# Changing a minibinder for a DUF3052 protein, side chain by side chain

The target was a DUF3052 domain-containing protein from Actinomycetes. Its binding site combined hydrophobic side chains on helices with several acidic residues and loops that offered backbone groups for hydrogen bonding.

Target sequence: MSSTAGGGSTQTHGDQQEAATPTGGPAERMGLTRGMVVQELGWDQDTDDALRVAIEDAIDADMVDGDHGNVVDAVVLWWREDDGDLVDGLVDALTDLVGGGSIWLLTPKVGRPQSVDAADIAEAAPIAGLAQTTTATVSKDWAATRLVAPKPPA

Starting minibinder, 92 residues: RERRRREREREEEEERDIENLREKIDYYFYYLMTQLKAYEGDEEFRPIYDEFYEVRKEYGEIDKDDKDELRKILYRLQWINVKYERILEKRR

Backbone model:
């Protein structure tokens, strides 16, 4: 007899309808998986090393830096209020990103030094040509916002 | 033998990168042409329209296999889009 609490004969992991409930590892919640080329921008001493390790474990590779010079599947961008104009940072992050790929914008959470207001992200993303889609709970100190690059229609 | 295989893999990766750049550039030309047409004659958009036209002409002249030239074109188109969007934001 199959479990009724898990939703009869429906899908397995897809039965969880609540995006805010963290059920997989942080890289899984960011949709980062084996075989992806992930670029990391904005690393400094304050970044979340546990998250960085989790991402690299999930993709089974080191993240590439800003000098990679080839197409990437996703970008992880660490951004603090004092890092400058967010639109500039997002345009730079788009350069090597595949069409339809994601920038995961990591900003210090509200209440932390250098936090970035959600309203500022919502304003900058469309100016840079990005669609803000979701957030993910992946770090104690860093908020994660997913911004998606345009993909030409067929 | 192995060196030739690695060279072929690098060439294939470069070709994919170049194709990605061309596709992104083509998207921006299509998108911006469509958007800016509605503002023909609007003085605030004229510098953006003039730069867009200049970039389009330049793209017709560059080597479409030259990744550095493609990245320069893409960068200019991205910034044209930023300027366009900033004007729209102000008018909201």
């Amino acid at each position: 007899m199959s479990s009724t609490a898990g939703g009869g004969s429906t899908q397995t992991h897809g039965d969880q309808q609540e995006a805010a409930t963290p059920t997989g590892g942080p890289a899984e919640r960011m949709g980062l998986t084996r075989g992806m080329v992930v670029q990391e921008l904005g690393w400094d001493q304050d970044t979340d090393d546990a998250l960085r390790v989790a991402i690299e474990d999930a993709i089974d590779a080191d993240m590439v830096d800003g000098d990679h010079g080839n197409v990437v599947d996703a970008v992880v961008l660490w951004w603090r209020e004092d890092d400058g104009d967010l639109v500039d940072g997002l345009v730079d992050a788009l350069t090597d990103l595949v069409g339809g790929g994601s920038i995961w914008l990591l900003t210090p959470k509200v209440g932390r030094p250098q936090s970035v207001d959600a309203a500022d992200i919502a304003e900058a993303a469309p100016i840079a040509g990005l669609a803000q889609t979701t957030t993910a709970t992946v770090s104690k100190d860093w908020a994660a916002t997913r911004l998606v690059a345009p993909k030409p229609p067929a | 033998r192995e060196r030739r295989r690695r060279e072929r893999e690098r060439e294939e990766e470069e070709e994919r990168d170049i194709e990605n750049l061309r596709e992104k550039i083509d998207y921006y030309f299509y998108y911006l042409m469509t958007q800016l047409k509605a503002y023909e004659g609007d003085e605030e958009f004229r510098p953006i329209y003039d730069e867009f036209y200049e970039v389009r002409k330049e793209y017709g002249e560059i080597d479409k296999d030259d990744k550095d030239e493609l990245r320069k074109i893409l960068y200019r188109l991205q910034w044209i889009n930023v300027k366009y969007e900033r004007i729209l934001e102000k008018r909201r």

The binder met this site with two helices. Helix 1 reached the target's Asn70 and Val71, the backbone around Leu94, and Pro150 and Pro152. Helix 3 ran from the target's Gly69 past Asp96, Val91 and Val87 to Ile127.

Each round changed the running best, initially the starting design, and was judged against it. Every structure, gain, loss and tie described here was estimated by computation, not measured.

## Round 1: Lys24 to Arg and Trp79 to Phe

Changing Lys24 to Arg in helix 1 and Trp79 to Phe in helix 3 was predicted to weaken binding. Arginine kept lysine's hydrogen bonds to the target backbone at Leu94, Thr95 and Leu97, and phenylalanine still rested against the target's Asp88 and Val91. Farther along, binder Val82 lost contact with target Ile127, perhaps reflecting a shift in fit. Neither change could be blamed alone, and both were dropped.

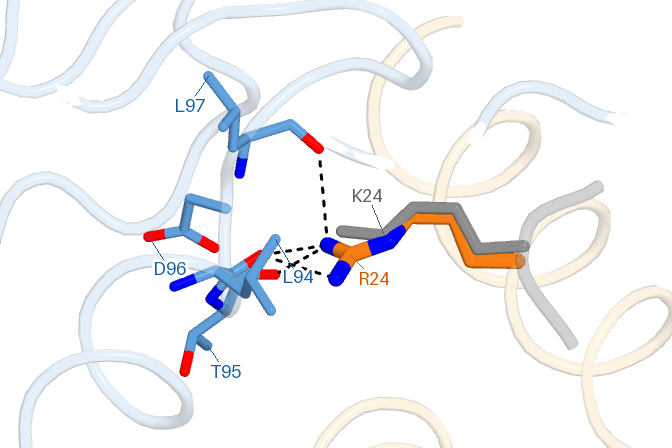
Lys24 to Arg, with the old side chain gray, the new one orange, and target Leu94, Thr95, Asp96 and Leu97 blue. Here and below, any dashes link polar atoms that lie close in one sampled model; the description keeps to bonds found in a majority of the models.

## Round 2: Arg86 to Phe

Arg86 to Phe, in helix 3, was predicted to be very harmful. Arginine had formed a salt bridge with target Asp85 while lying against target Ile127. Phenylalanine offered hydrophobic surface but no charge, and the variant could not be placed reliably on the target. The salt bridge probably mattered, and arginine stayed.

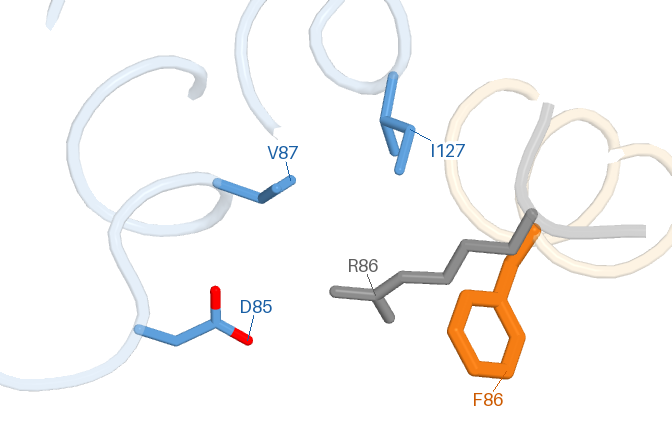
Arg86 to Phe beside target Asp85, Val87 and Ile127.

## Round 3: Lys67 to Ala and Arg86 to Glu

With Lys67 to Ala and Arg86 to Glu, both in helix 3, the design was predicted to bind far more weakly. No dependable complex emerged. Alanine removed the side chain that had hydrogen-bonded to the target's Asn70 and Gly69 backbone, while glutamate would put a negative charge opposite target Asp85. Repulsion was a plausible cause, though this pair could not isolate it. Neither change was kept.

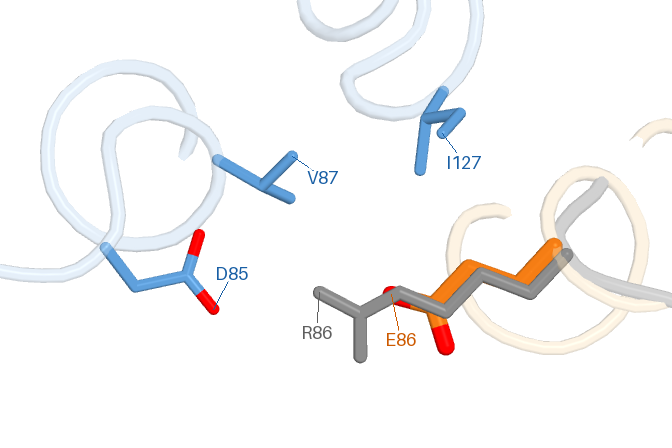
Arg86 to Glu, overlaid on the earlier pose, with target Asp85, Val87 and Ile127.

## Round 4: Lys24 to Glu

Lys24 to Glu was predicted to weaken binding greatly, and the binder's position became uncertain. Lysine's ammonium group can donate hydrogen bonds to backbone carbonyls, such as those of target Leu94, Thr95 and Leu97. Glutamate cannot, and might also be repelled by nearby target Asp96. Lysine remained.

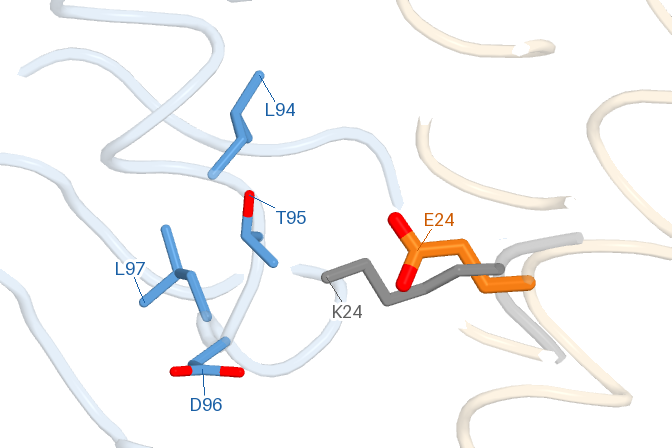
Lys24 to Glu, overlaid on the earlier pose, with target Leu94 through Leu97.

## Round 5: Trp79 to His

Trp79 to His was predicted to be harmless. Tryptophan had covered target Asp88 and Val91, whereas the smaller histidine only grazed Val91. The large ring therefore seemed dispensable in this design, but with nothing gained, the running best kept it.

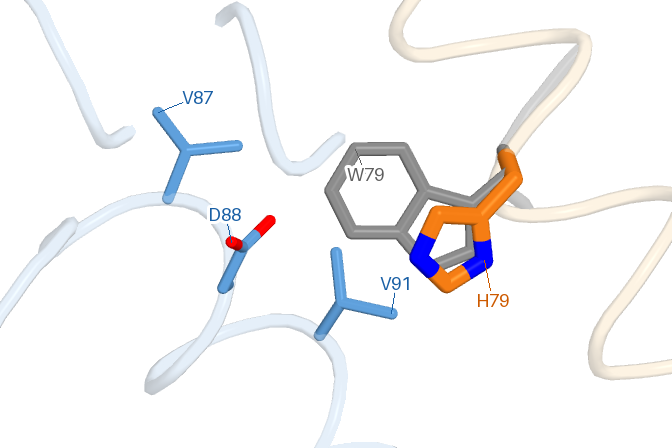
Trp79 to His near target Val87, Asp88 and Val91.

## Round 6: Leu21 to Thr and Val82 to Trp

Together, Leu21 to Thr in helix 1 and Val82 to Trp in helix 3 were predicted to be very harmful. Leucine had only brushed target Thr95, but valine had nestled against target Val87 and Ile127. The variant had no convincing bound arrangement. Tryptophan may have been too bulky, although threonine could also have disturbed helix 1. Both were discarded.

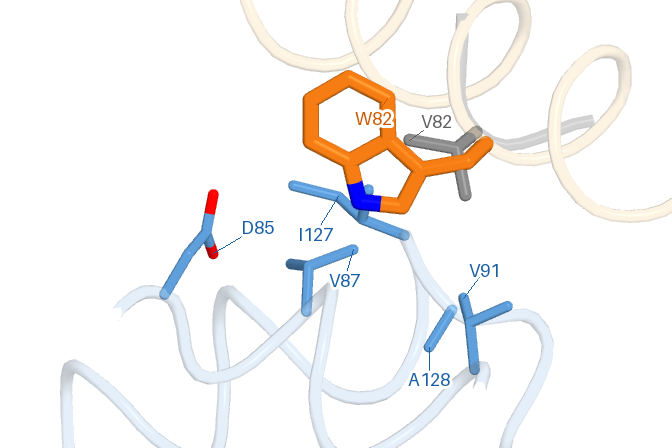
Val82 to Trp, overlaid on the earlier pose, among target Asp85, Val87, Val91, Ile127 and Ala128.

## Round 7: Arg71 to Asn

Arg71 to Asn, in helix 3, was predicted to weaken binding. Arginine's salt bridge with target Asp96 disappeared, and the shorter, neutral asparagine found no lasting partner. The position appeared to need reach and positive charge, and arginine was retained.

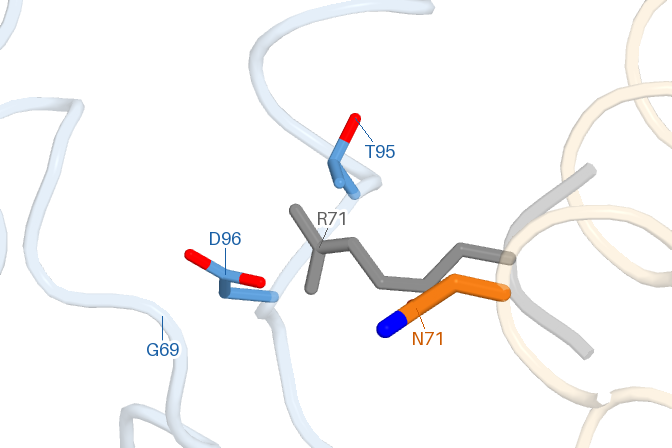
Arg71 to Asn near target Gly69, Thr95 and Asp96.

## Round 8: Gln78 to Leu

Gln78 to Leu, in helix 3, was predicted to strengthen binding greatly. Glutamine had lain against target Val91; leucine reached both Val91 and Leu94, and binder Tyr75 now also settled against Val91. Replacing a polar amide with hydrocarbon probably suited this hydrophobic patch, since burying an amide without hydrogen-bond partners is costly. This variant became the running best.

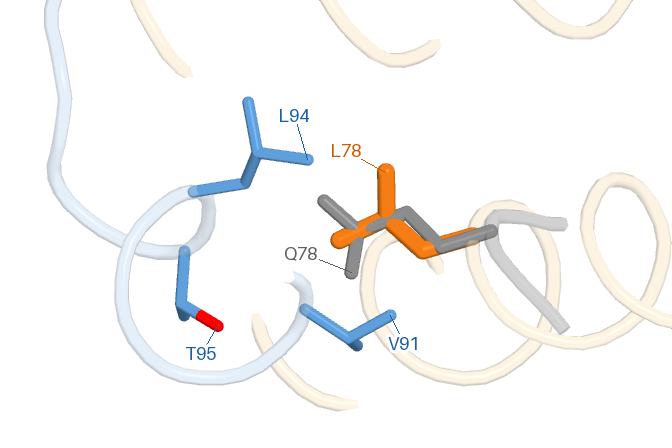
Gln78 to Leu beside target Val91, Leu94 and Thr95.

## Round 9: Leu21 to Ala

Leu21 to Ala was predicted to leave binding about the same. The faint contact with target Thr95 vanished, while binder Asp17 regained packing against target Val71. Leucine apparently contributed little to the interface, but alanine brought no advantage and was not adopted.

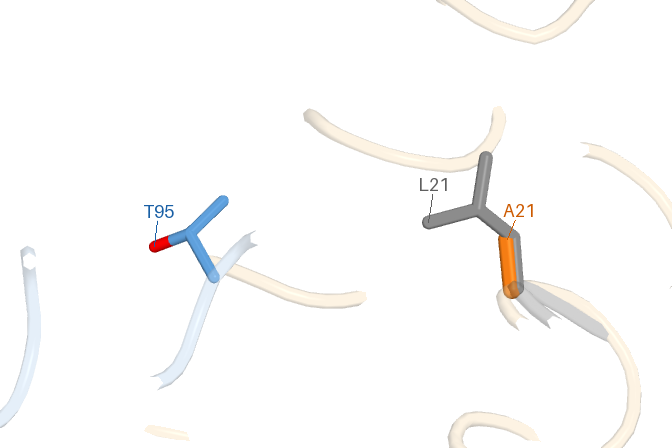
Leu21 to Ala near target Thr95.

## Round 10: Glu40 to Ala

Glu40 to Ala, in a binder loop, was predicted to be harmless. Neither side chain made a persistent contact with the target, which fitted the neutral result. The running best stood.

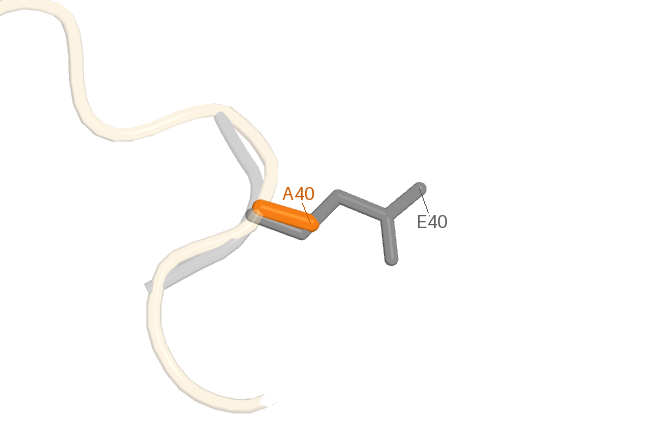
Glu40 to Ala, with no target residue close enough to draw.

## Round 11: Arg86 to Asp

With Arg86 to Asp, the design was predicted to bind far more weakly. The bridge to target Asp85 was gone, and the short acidic side chain scarcely reached target Ile127. Phenylalanine, glutamate and aspartate all lacked arginine's positive charge, the simplest shared explanation for their poor predictions. Arginine stayed again.

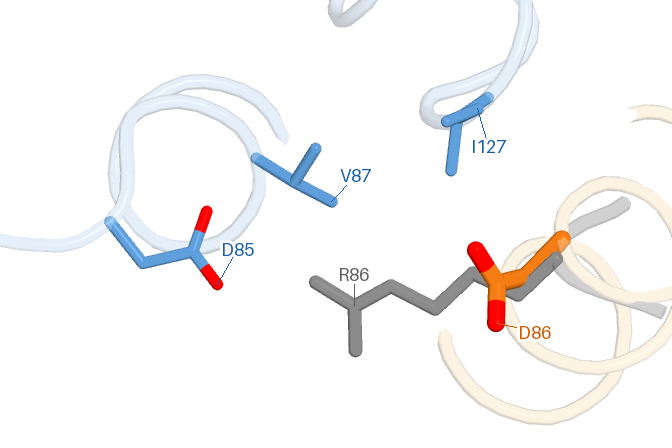
Arg86 to Asp beside target Asp85, Val87 and Ile127.

## Round 12: Val82 to Ile

Val82 to Ile was predicted to weaken binding sharply. Isoleucine kept valine's contacts with target Val87 and Ile127 and added Val91, so the contacts did not explain the loss. A space too tight for even one extra carbon would fit both this result and the earlier tryptophan variant, but that was only an inference. Valine was kept.

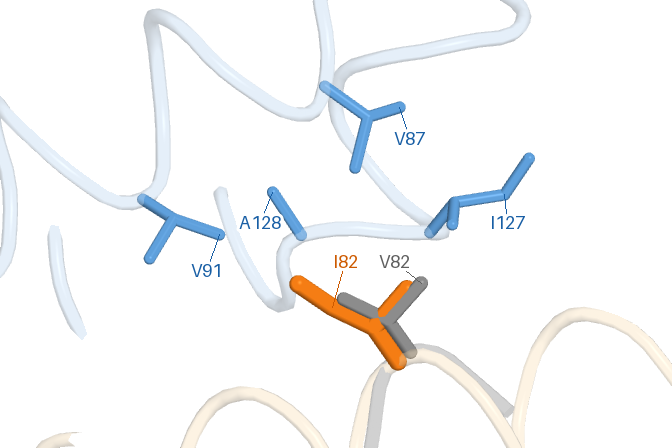
Val82 to Ile among target Val87, Val91, Ile127 and Ala128.

## Round 13: Arg16 to Leu and Arg71 to Leu

Arg16 to Leu in helix 1, combined with Arg71 to Leu, was predicted to be very harmful. Binder position 16 lost its light touch on target Val71. Binder position 71 traded its salt bridge for glancing contacts with target Thr95 and Asp96. That echoed round 7, although the change at position 16 may have added to the damage. Both were dropped.

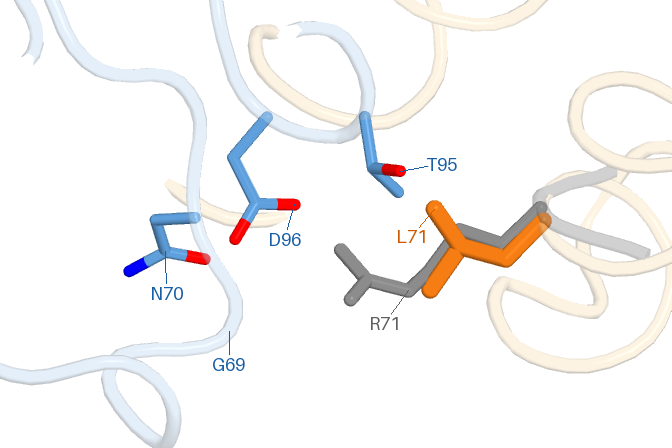
Arg71 to Leu near target Gly69, Asn70, Thr95 and Asp96.

## Round 14: Glu23 to Leu

Glu23 to Leu, in helix 1, was predicted to have little effect on binding. Both side chains merely skimmed target Pro152, so the extra hydrophobic surface seemingly found little to cover. Binder Asp17 again picked up packing against target Val71, but the change was not carried forward.

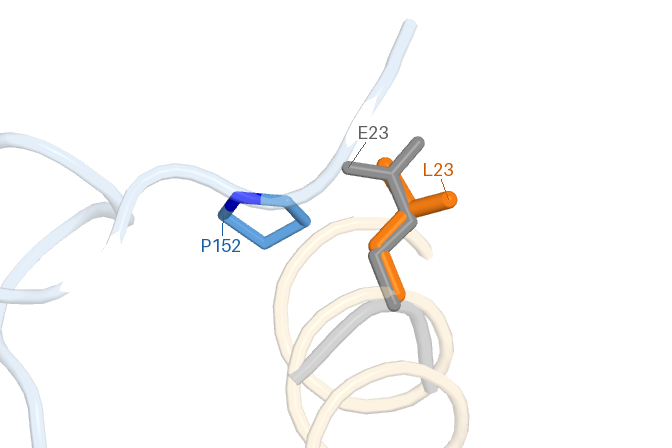
Glu23 to Leu near target Pro152.

## Round 15: Glu19 to Arg and Glu85 to Asn

With Glu19 to Arg in helix 1 and Glu85 to Asn in helix 3, the design was predicted to bind more tightly. Asparagine kept glutamate's packing against target Ile127 and added hydrogen bonds to the target backbone at Pro126 and Ile127, plausibly because an amide can donate where a carboxylate cannot. Binder Asp17 also regained packing against target Val71.

Position 19 had no stable target contact before or after, but its charge reversal could have favored this acidic site from a distance. The credit could not be divided, and both changes entered the running best.

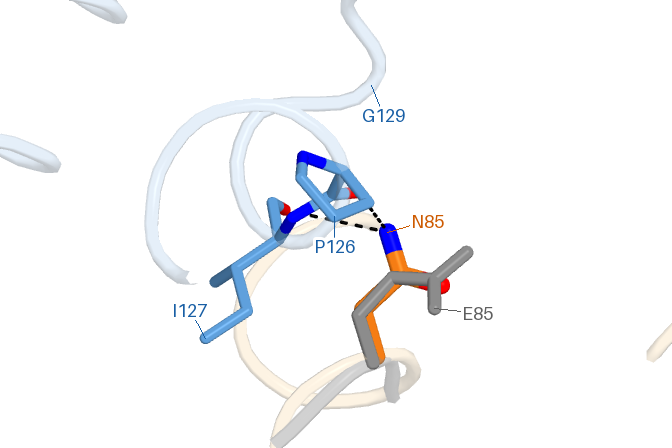
Glu85 to Asn beside target Pro126, Ile127 and Gly129.

## Round 16: Asp17 to Thr

Asp17 to Thr, in helix 1, was predicted to be helpful. Threonine preserved the packing against target Asn70 and Val71 and the hydrogen bond to the Val71 backbone, and added a hydrogen bond to Asn70. Nearby, binder Glu13 gained a hydrogen bond to target His68 and packing against Asn70. A neutral side chain with both a hydroxyl and a methyl group probably suited this partly polar, partly hydrophobic loop. The change was kept.

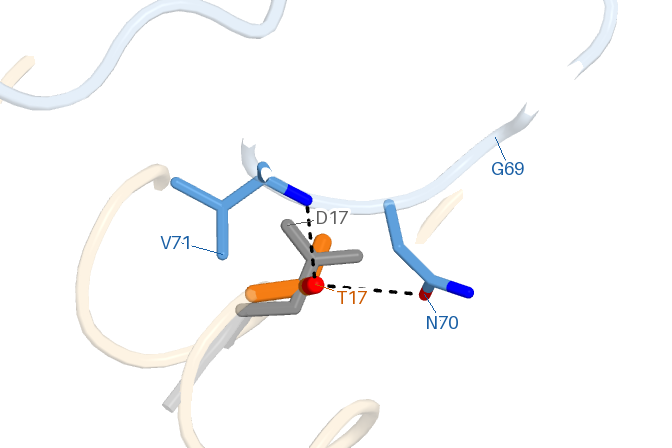
Asp17 to Thr beside target Gly69, Asn70 and Val71.

## Round 17: Lys67 to Ile

Lys67 to Ile was predicted to be harmless. Hydrogen bonds to the target's Gly69 backbone and Asn70 gave way to marginal contacts, suggesting that those bonds were worth little. This also pointed toward Arg86 to Glu as the likelier problem in round 3. The running best kept lysine.

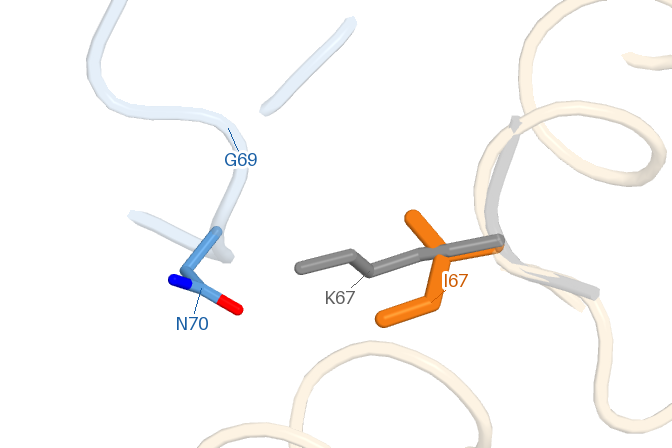
Lys67 to Ile near target Gly69 and Asn70.

## Round 18: Glu12 to Leu and Asn20 to Ser

Glu12 to Leu and Asn20 to Ser, both in helix 1, were predicted to leave binding essentially unchanged. Position 12 engaged the target in neither form. Serine retained asparagine's packing against target Val71 but lost its hydrogen bond to the target's Gly99 backbone, and binder Lys24 lost its bond to target Leu94. These losses seemed tolerable, but neither change was adopted.

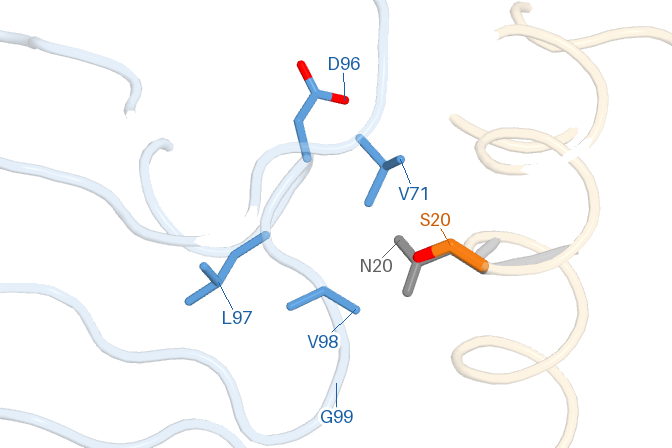
Asn20 to Ser near target Val71 and Asp96 through Gly99.

## The resulting design

The overall best came from round 16 and carried Asp17 to Thr, Glu19 to Arg, Gln78 to Leu and Glu85 to Asn. It was predicted to bind far more tightly than the starting design, with a confidently modelled interface.

Final sequence: RERRRREREREEEEERTIRNLREKIDYYFYYLMTQLKAYEGDEEFRPIYDEFYEVRKEYGEIDKDDKDELRKILYRLLWINVKYNRILEKRR

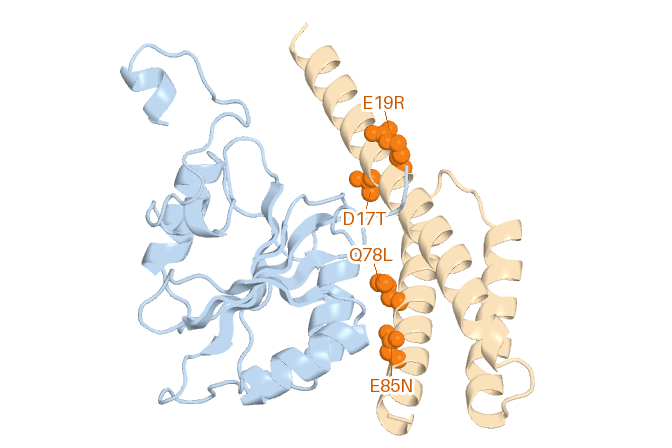
The final complex, with the target pale blue, the binder pale orange and side chains that differ from the start as orange spheres.

## What this target wants from a binder

The predictions favored a closely fitted hydrophobic center on helix 3: leucine at binder position 78 against target Val91 and Leu94, and valine at 82 against target Val87 and Ile127. Around it, they favored positive side chains, with binder Arg71 paired to target Asp96, binder Arg86 to target Asp85, and binder Lys24 to the target backbone at Leu94, Thr95 and Leu97.

At the edges, they favored small, neutral hydrogen-bonding side chains: threonine at 17 for the target's Asn70 and Val71, and asparagine at 85, tried only alongside Arg19, for the target backbone at Pro126 and Ile127. Binder positions 12, 20, 21, 23, 40, 67 and 79 each tolerated a replacement without predicted gain.

The predictions argued against removing the positive charge at 71 or 86, reversing it at 24, or enlarging the side chain at 82, even when doing so added a contact.